Engineer: The target is a WhiB family transcriptional regulator from Streptomyces triticirhizae: MDATGSPQPACTGLDLRAFFPKPSDLGERPTAPERYALAVCAVCPIRRRCLRDDLNAATDLSDVNGVFGGLRQAERREIIRARAQAAKDTEVAK

The starting antibody Fv, numbered sequentially along each chain, is: VH: QVQLQQSGAEVKKPGESLKISCKGSGYSSPLFVIGWVRQMPGKGLEWMGIITVDYSLKRYSPSFQGQVTISADKSISTAYMQWSSLKASDTAMYYCARIMTKYTLGNLILLPDASDIWGQGTMVTVSS VL: DIQMTQSPSTLSASVGDRVTITCRASQSVYDGHAWYQQKPGKAPKLLIYQDGKLPSGVPSRFSGSESGTEFTLTISSLQPDDFATYYCQQEDYRARTFGQGTKLEIK

The two are predicted to dock like this:
Amino acid sequence: MDATGSPQPACTGLDLRAFFPKPSDLGERPTAPERYALAVCAVCPIRRRCLRDDLNAATDLSDVNGVFGGLRQAERREIIRARAQAAKDTEVAK
Amino acid sequence: QVQLQQSGAEVKKPGESLKISCKGSGYSSPLFVIGWVRQMPGKGLEWMGIITVDYSLKRYSPSFQGQVTISADKSISTAYMQWSSLKASDTAMYYCARIMTKYTLGNLILLPDASDIWGQGTMVTVSS
Amino acid sequence: DIQMTQSPSTLSASVGDRVTITCRASQSVYDGHAWYQQKPGKAPKLLIYQDGKLPSGVPSRFSGSESGTEFTLTISSLQPDDFATYYCQQEDYRARTFGQGTKLEIK
């Protein structure tokens, strides 16, 4: 619990293996354990904060693993790529 | 394409039980999340709780924890709200609504938590 | 808990007016807010999500903004269809709390 009294994540006390699928299991569609992890995040009171903190902590795409904040690994990696592209586009337009 | 159909209006007496429903159609995602909202006569909106229909994972508003039961039946894409013993103060309109959890705009992924599709409401009247 | 306080509670205006409704959170919020329109006997309708995004079909005269703990809905040129009650909602963080509502009435 932080100084603001923020609520605990919905995944608190759960077995987190569902959140980290093996690389060989990753595909276009979520695995069954991955769908469960996504559903846990969907009812999490801090879902968007969790996602923001994970994205902000990443220094490269290899740091972005598993399900965080209700998004799959590939989806979070795409957000990082899109942010990097938007930053380049803004610099070019100046 | 997603629509929410709620069960019909109810007139009840204090102490009776009640279960109302919210059936989704056009839904194909395991992240079908339904929120429940109360509106007392002449009053504002109050969120009551949310549930993932496929997994029955749920979270209640603190004001409603222990006051109602939220449940789901994934085989018919339906969420429920249930009272074991109604009170006159339960008289209200009850809405179900889909909670947006992801939205794509071109290549941009957005993470709203707003309620974009609403059922028509179920009026519950509890009179002594 | 995060409380969402709307002001004004009631607003009288004429067709063509620019109107502004304010919602204030009791604590700093990390993410956006939403606005809903409700007409008597009808379910609420989403107008604004994530502080300013418009769902398909919502007219561009509606806009939202955010500064600190204050969230604002603006209707740039009021139309007859806009007379309704408006609710803000915190989208994230703990509560999904609604404001108490603002009734927009014809002057």

Analyst: All structures and binding outcomes here are computed predictions, not measurements.

Engineer: VH Y55 lies against target R35, Y36 and A39, and VH P112 makes a backbone hydrogen bond to target R47. Would VH Y55->R + VH P112->G disrupt binding?

Analyst: Yes, predicted binding is severely disrupted, and no reliable pose emerges. Arginine puts a positive charge near target R35, and glycine may loosen CDR-H3; either could be responsible.

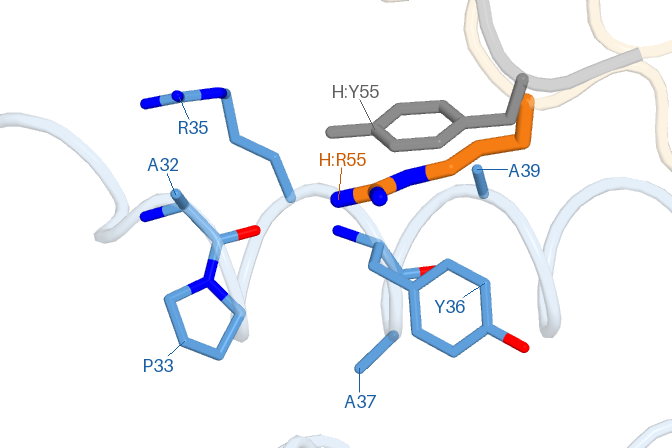
VH Y55->R is overlaid on the parent's pose near target R35, Y36 and A39, with the old side chain gray, the new one orange and target residues blue. Throughout, dashed lines are the polar contacts of just the one model drawn; the text goes by what most predictions agree on, which may be fewer bonds.

Engineer: VH L31 touches target L38, and VH L57 touches target A39 and V40. How does VH L31->F + VH L57->I rank against the parent?

Analyst: The parent is predicted to bind more strongly. VH F31 adds target A39, and VH I57 adds target Y36. These contacts don't explain the decline, though bulkier or differently branched side chains may fit this helix less comfortably.

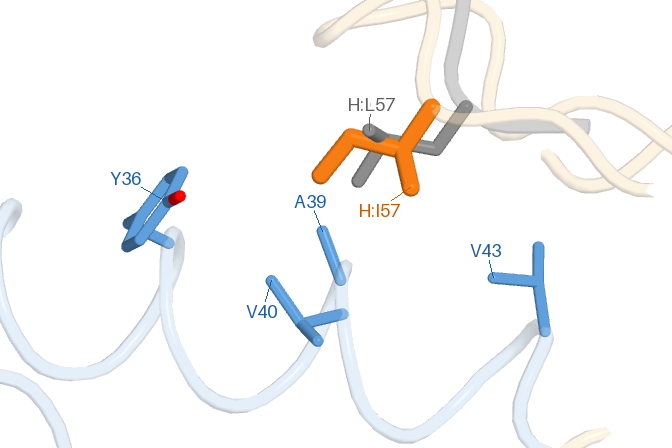
VH L57->I is shown with target Y36, A39 and V40.

Engineer: VH D113 forms a salt bridge with target R47, while VL D92 has no steady contact. Tell me if VH D113->G + VL D92->L compromises binding.

Analyst: Yes, modelled binding is badly compromised, leaving no dependable pose. Removing two negative charges probably suits this arginine-rich surface poorly.

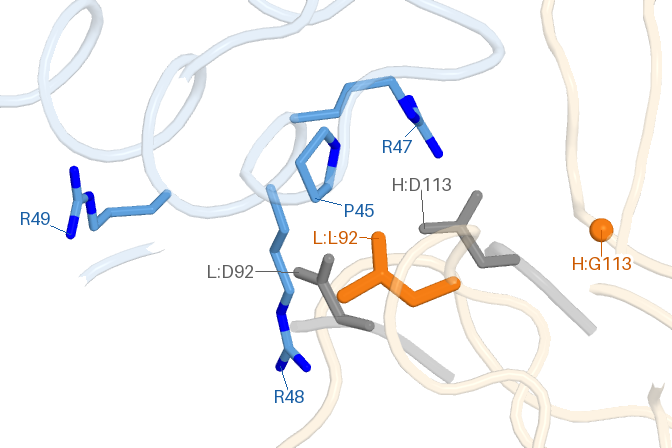
VH D113->G + VL D92->L appears with target P45, R47, R48 and R49.

Engineer: Would you expect VH P112->M + VL D92->G to help engagement? Of the old residues, only the proline holds the target, at R47.

Analyst: No, it should hinder engagement. Neither new residue makes steady contact, and the pose shifts: VH T101 loses target R47, and VH K102 loses target L71 and E75. The loops may rearrange, with new contacts to target V43 and R48 failing to compensate.

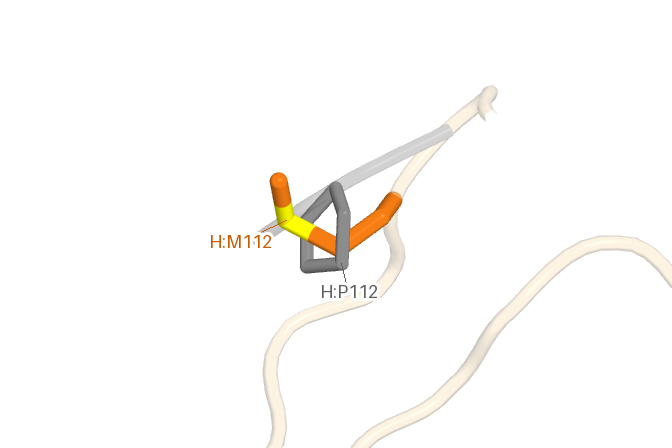
VH P112->M is shown with the parent overlaid on the new pose.

Engineer: VH P30 rests on target R35, and VL Y93 on target P7. Would VH P30->A + VL Y93->F disrupt binding?

Analyst: No, predicted binding looks undisturbed. VH A30 has no steady partner, VL F93 meets target I46, and VH P112 loses its hydrogen bond. The original contacts seem dispensable or replaceable.

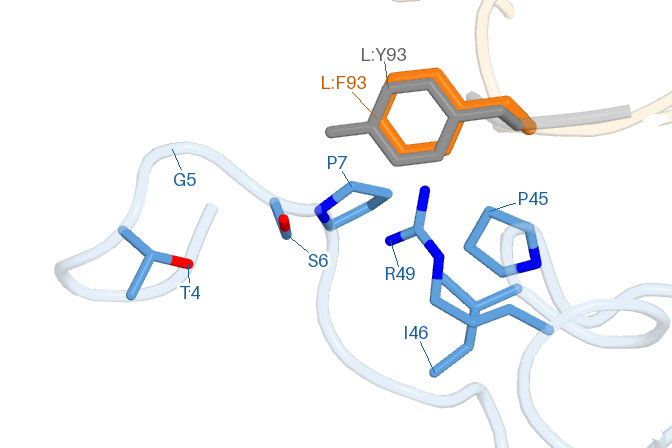
VL Y93->F appears with target P7, P45, I46 and R49.

Engineer: VH Y55 covers target R35, Y36 and A39, while VL G32 only grazes target R48. Which binds more strongly, VH Y55->L + VL G32->Y or the parent?

Analyst: The parent, by a wide predicted margin; the variant has no credible pose. Leucine may cover the helix less well than an aromatic ring, or tyrosine may not fit where glycine sits.

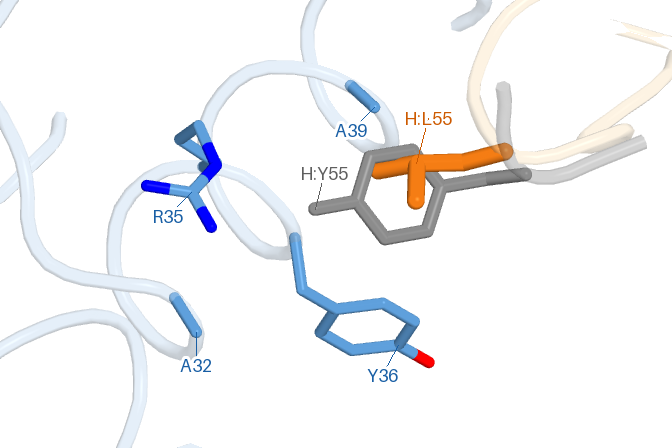
VH Y55->L is shown with target A32, R35, Y36 and A39.

Engineer: VL Y93 and VL R94, in CDR-L3, both touch target P7. Tell me if VL Y93->W + VL R94->S compromises binding.

Analyst: No, computed binding is intact. The tryptophan lies against target R49, and the serine still reaches target P7, suggesting that the arginine's length and charge are unnecessary.

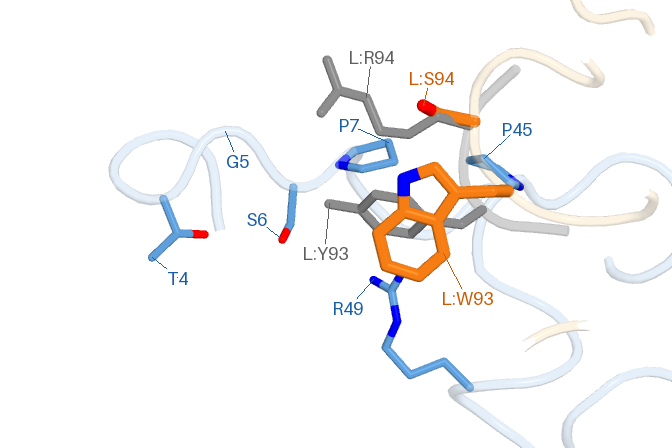
VL Y93->W + VL R94->S appears with target P7, P45 and R49.

Engineer: Would you expect VH Y55->K + VL Y30->R to help? The first tyrosine contacts target R35, Y36 and A39, the second target R49 and R52.

Analyst: No, it should greatly hinder engagement, and no trustworthy pose remains. Both changes put positive charge near target arginines, so repulsion may compound the loss of aromatic packing.

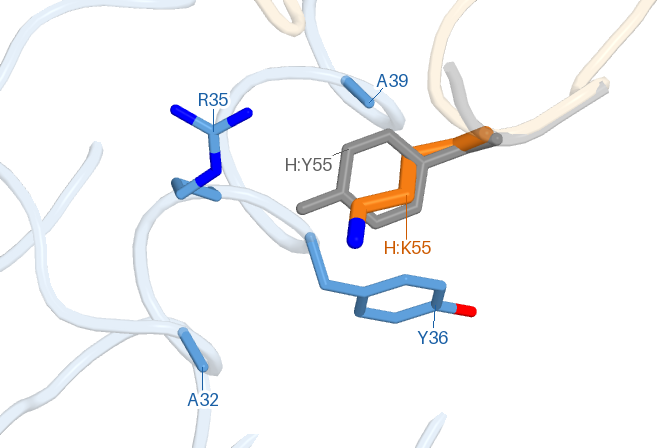
VH Y55->K is drawn with target R35, Y36 and A39.

Engineer: VH R59 hydrogen-bonds to the target's V43 backbone and touches its P45; VL R94 touches target P7. Would VH R59->N + VL R94->I disrupt binding?

Analyst: No, modelled binding looks unchanged. VH N59 keeps the hydrogen bond, and VL I94 takes over target P45. A shorter donor apparently suffices in this pairing.

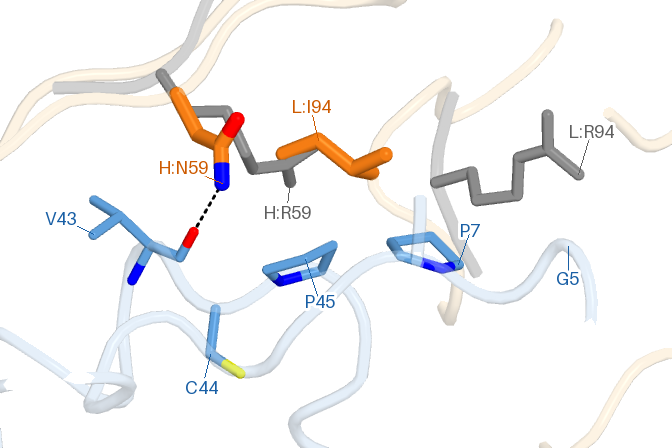
VH R59->N + VL R94->I is shown with target P7, V43 and P45.

Engineer: VH V33 brushes target A42, and VH I50 sits against target V43. Rank VH V33->M + VH I50->K against the parent.

Analyst: The parent is expected to bind more strongly. The methionine contacts target A42 and V43, and the lysine hydrogen-bonds to the target's A42 backbone, but VH D113 loses its salt bridge to target R47. That loss, or burying a charge at a hydrophobic spot, may outweigh the gains.

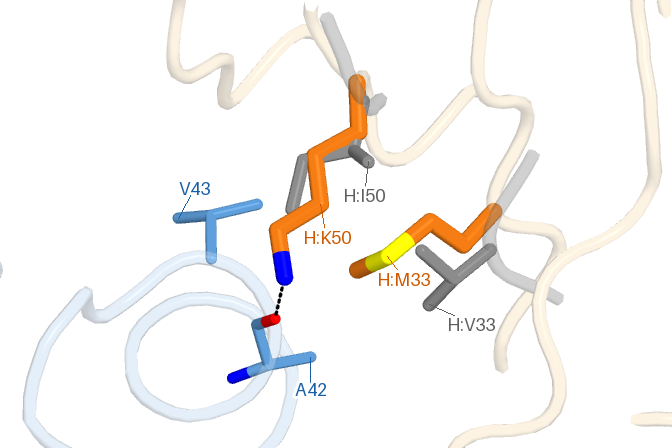
VH V33->M + VH I50->K appears with target A42 and V43.

Engineer: VH I109 contacts target L71, E75 and I79, and VL Y30 contacts target R49 and R52. Does VH I109->V + VL Y30->E compromise binding?

Analyst: No, predicted binding holds. The smaller valine only skims target L71 and I79, while the glutamate forms a salt bridge with target R52. The charge pair may offset the reduced packing.

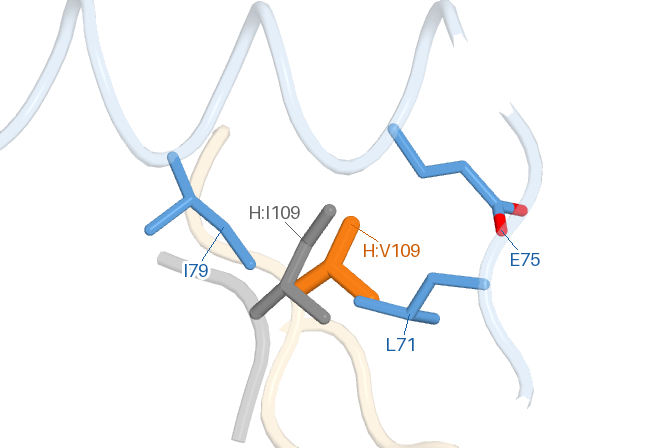
VH I109->V is shown with target L71, E75 and I79.

Engineer: VH L111 nestles against target L51 and L71, its backbone hydrogen-bonding to target R48. VL D31 forms salt bridges with target R48 and R52. Should VH L111->K + VL D31->Y help engagement?

Analyst: No, engagement is predicted to fall sharply, with no reliable pose. Lysine brings charge to a hydrophobic patch, and tyrosine deprives two arginines of an acidic partner. Both are plausible causes.

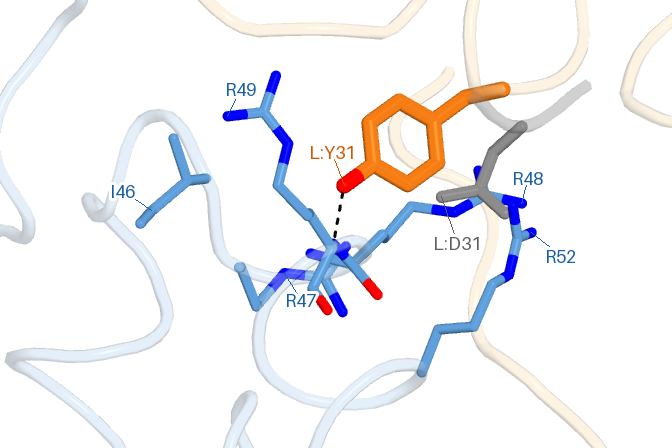
VL D31->Y appears with target R47, R48, R49 and R52.

Engineer: VL D92 lacks a steady partner, and VL Y93 touches target P7. Would VL D92->E + VL Y93->S disrupt binding?

Analyst: No, it enhances predicted binding, and this variant becomes the parent. VL S93 hydrogen-bonds to the target's C44 backbone, and VL E92 grazes target P45 and I46. VH L31 trades target L38 for A42, and VH P30 leaves target R35. A small polar residue may let CDR-L3 settle closer, although the two changes can't be separated.

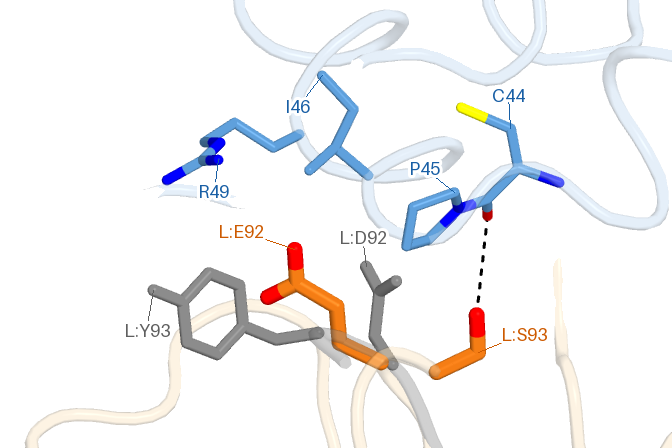
VL D92->E + VL Y93->S is shown near target C44, P45 and I46, with the earlier binder overlaid on the new pose.

Engineer: VH I50 contacts target V43, and VH L108 just reaches target A82. Rank VH I50->H + VH L108->K against the new parent.

Analyst: The parent is predicted to bind far more strongly. The histidine still meets target V43, the lysine finds no steady partner, and VH I109 loses target I79. These modest differences don't explain so large a drop, though polarity at VH position 50 may again be unfavorable.

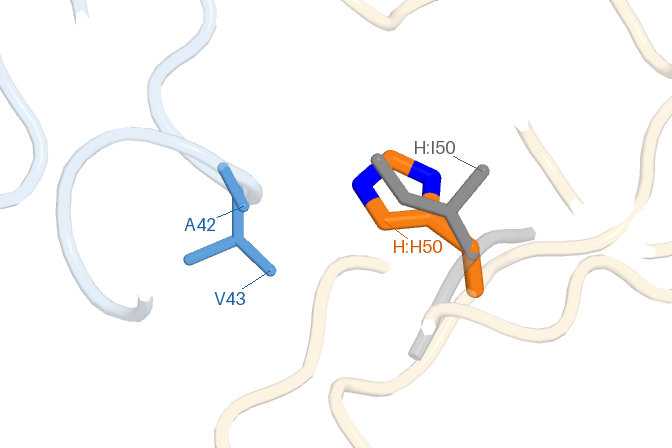
VH I50->H is drawn with target A42 and V43.

Engineer: With VH L108 skimming target A82 and VL R94 on target P7, would you expect VH L108->F + VL R94->G to help?

Analyst: Yes, it should help, and both changes carry forward. The phenylalanine has no steady contact, but VL G94 forms a backbone-to-backbone hydrogen bond with target P45. VL E92 gains a salt bridge to target R52, while VL E91 loses one to target R48 and VH L31 leaves target A42. Glycine's flexibility may permit the closer approach, though phenylalanine could contribute indirectly.

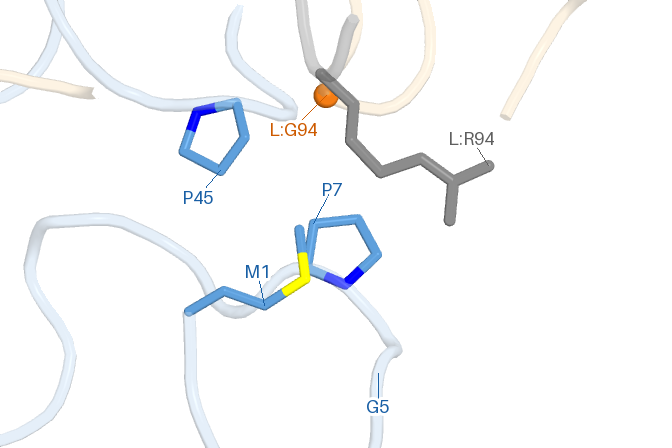
VL R94->G appears with target G5, P7 and P45.

Engineer: In this parent, VH T104 has no steady contact and VH P112 only brushes target R48. Would VH T104->Y + VH P112->D disrupt binding?

Analyst: No, computed binding looks about the same, so the parent stays. The pose shifts, with the tyrosine against target E75 and the aspartate salt-bridging target R48. VH L105 gains target R72, E75 and E78, while VH K102 loses target L71 and E75, apparently an even trade.

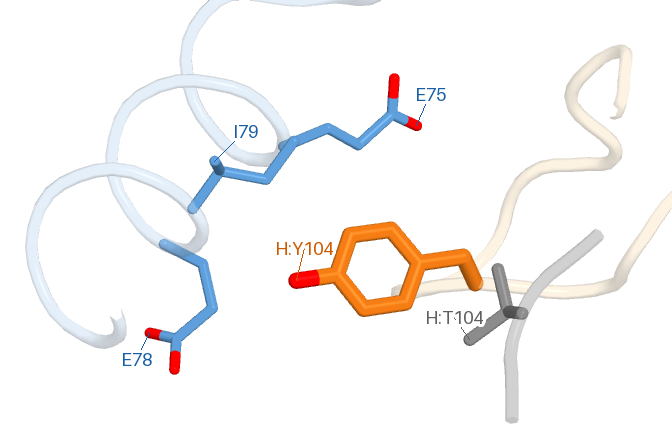
VH T104->Y is shown with target E75, E78 and I79.

Engineer: Which design is best overall?

Analyst: The one carrying VH L108->F + VL D92->E + VL Y93->S + VL R94->G. Its predicted binding is far better than the starting design's, with moderate confidence in the interface. Its sequence is: VH: QVQLQQSGAEVKKPGESLKISCKGSGYSSPLFVIGWVRQMPGKGLEWMGIITVDYSLKRYSPSFQGQVTISADKSISTAYMQWSSLKASDTAMYYCARIMTKYTLGNFILLPDASDIWGQGTMVTVSS VL: DIQMTQSPSTLSASVGDRVTITCRASQSVYDGHAWYQQKPGKAPKLLIYQDGKLPSGVPSRFSGSESGTEFTLTISSLQPDDFATYYCQQEESGARTFGQGTKLEIK

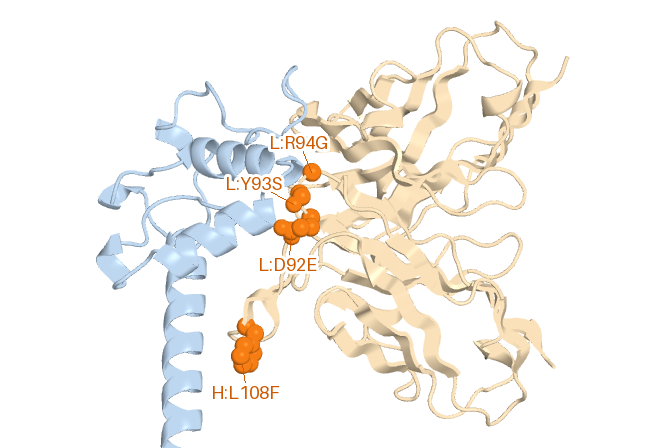
The final complex has the target in pale blue, the binder in pale orange and the changed side chains as orange spheres.

Engineer: What does this target want from a binder?

Analyst: The predictions favor aromatic and aliphatic cover for the target helix from R35 to V43, supplied by VH L31, I50, Y55 and L57. They also favor hydrophobic VH I109 and L111 around target L71, and acids facing target R47, R48 and R52, namely VH D113, VL D31 and VL E92. Small residues at VL 93 and 94 appear to help CDR-L3 reach the backbone of target C44 and P45, while VH 59 supplies a hydrogen bond donor for target V43.

Since the changes come in pairs, individual roles remain inferences. Still, the predictions disfavor variants that replace VH Y55, put polar or charged residues at VH 50 or 111, remove those acids, or add positive charge beside the target's arginines.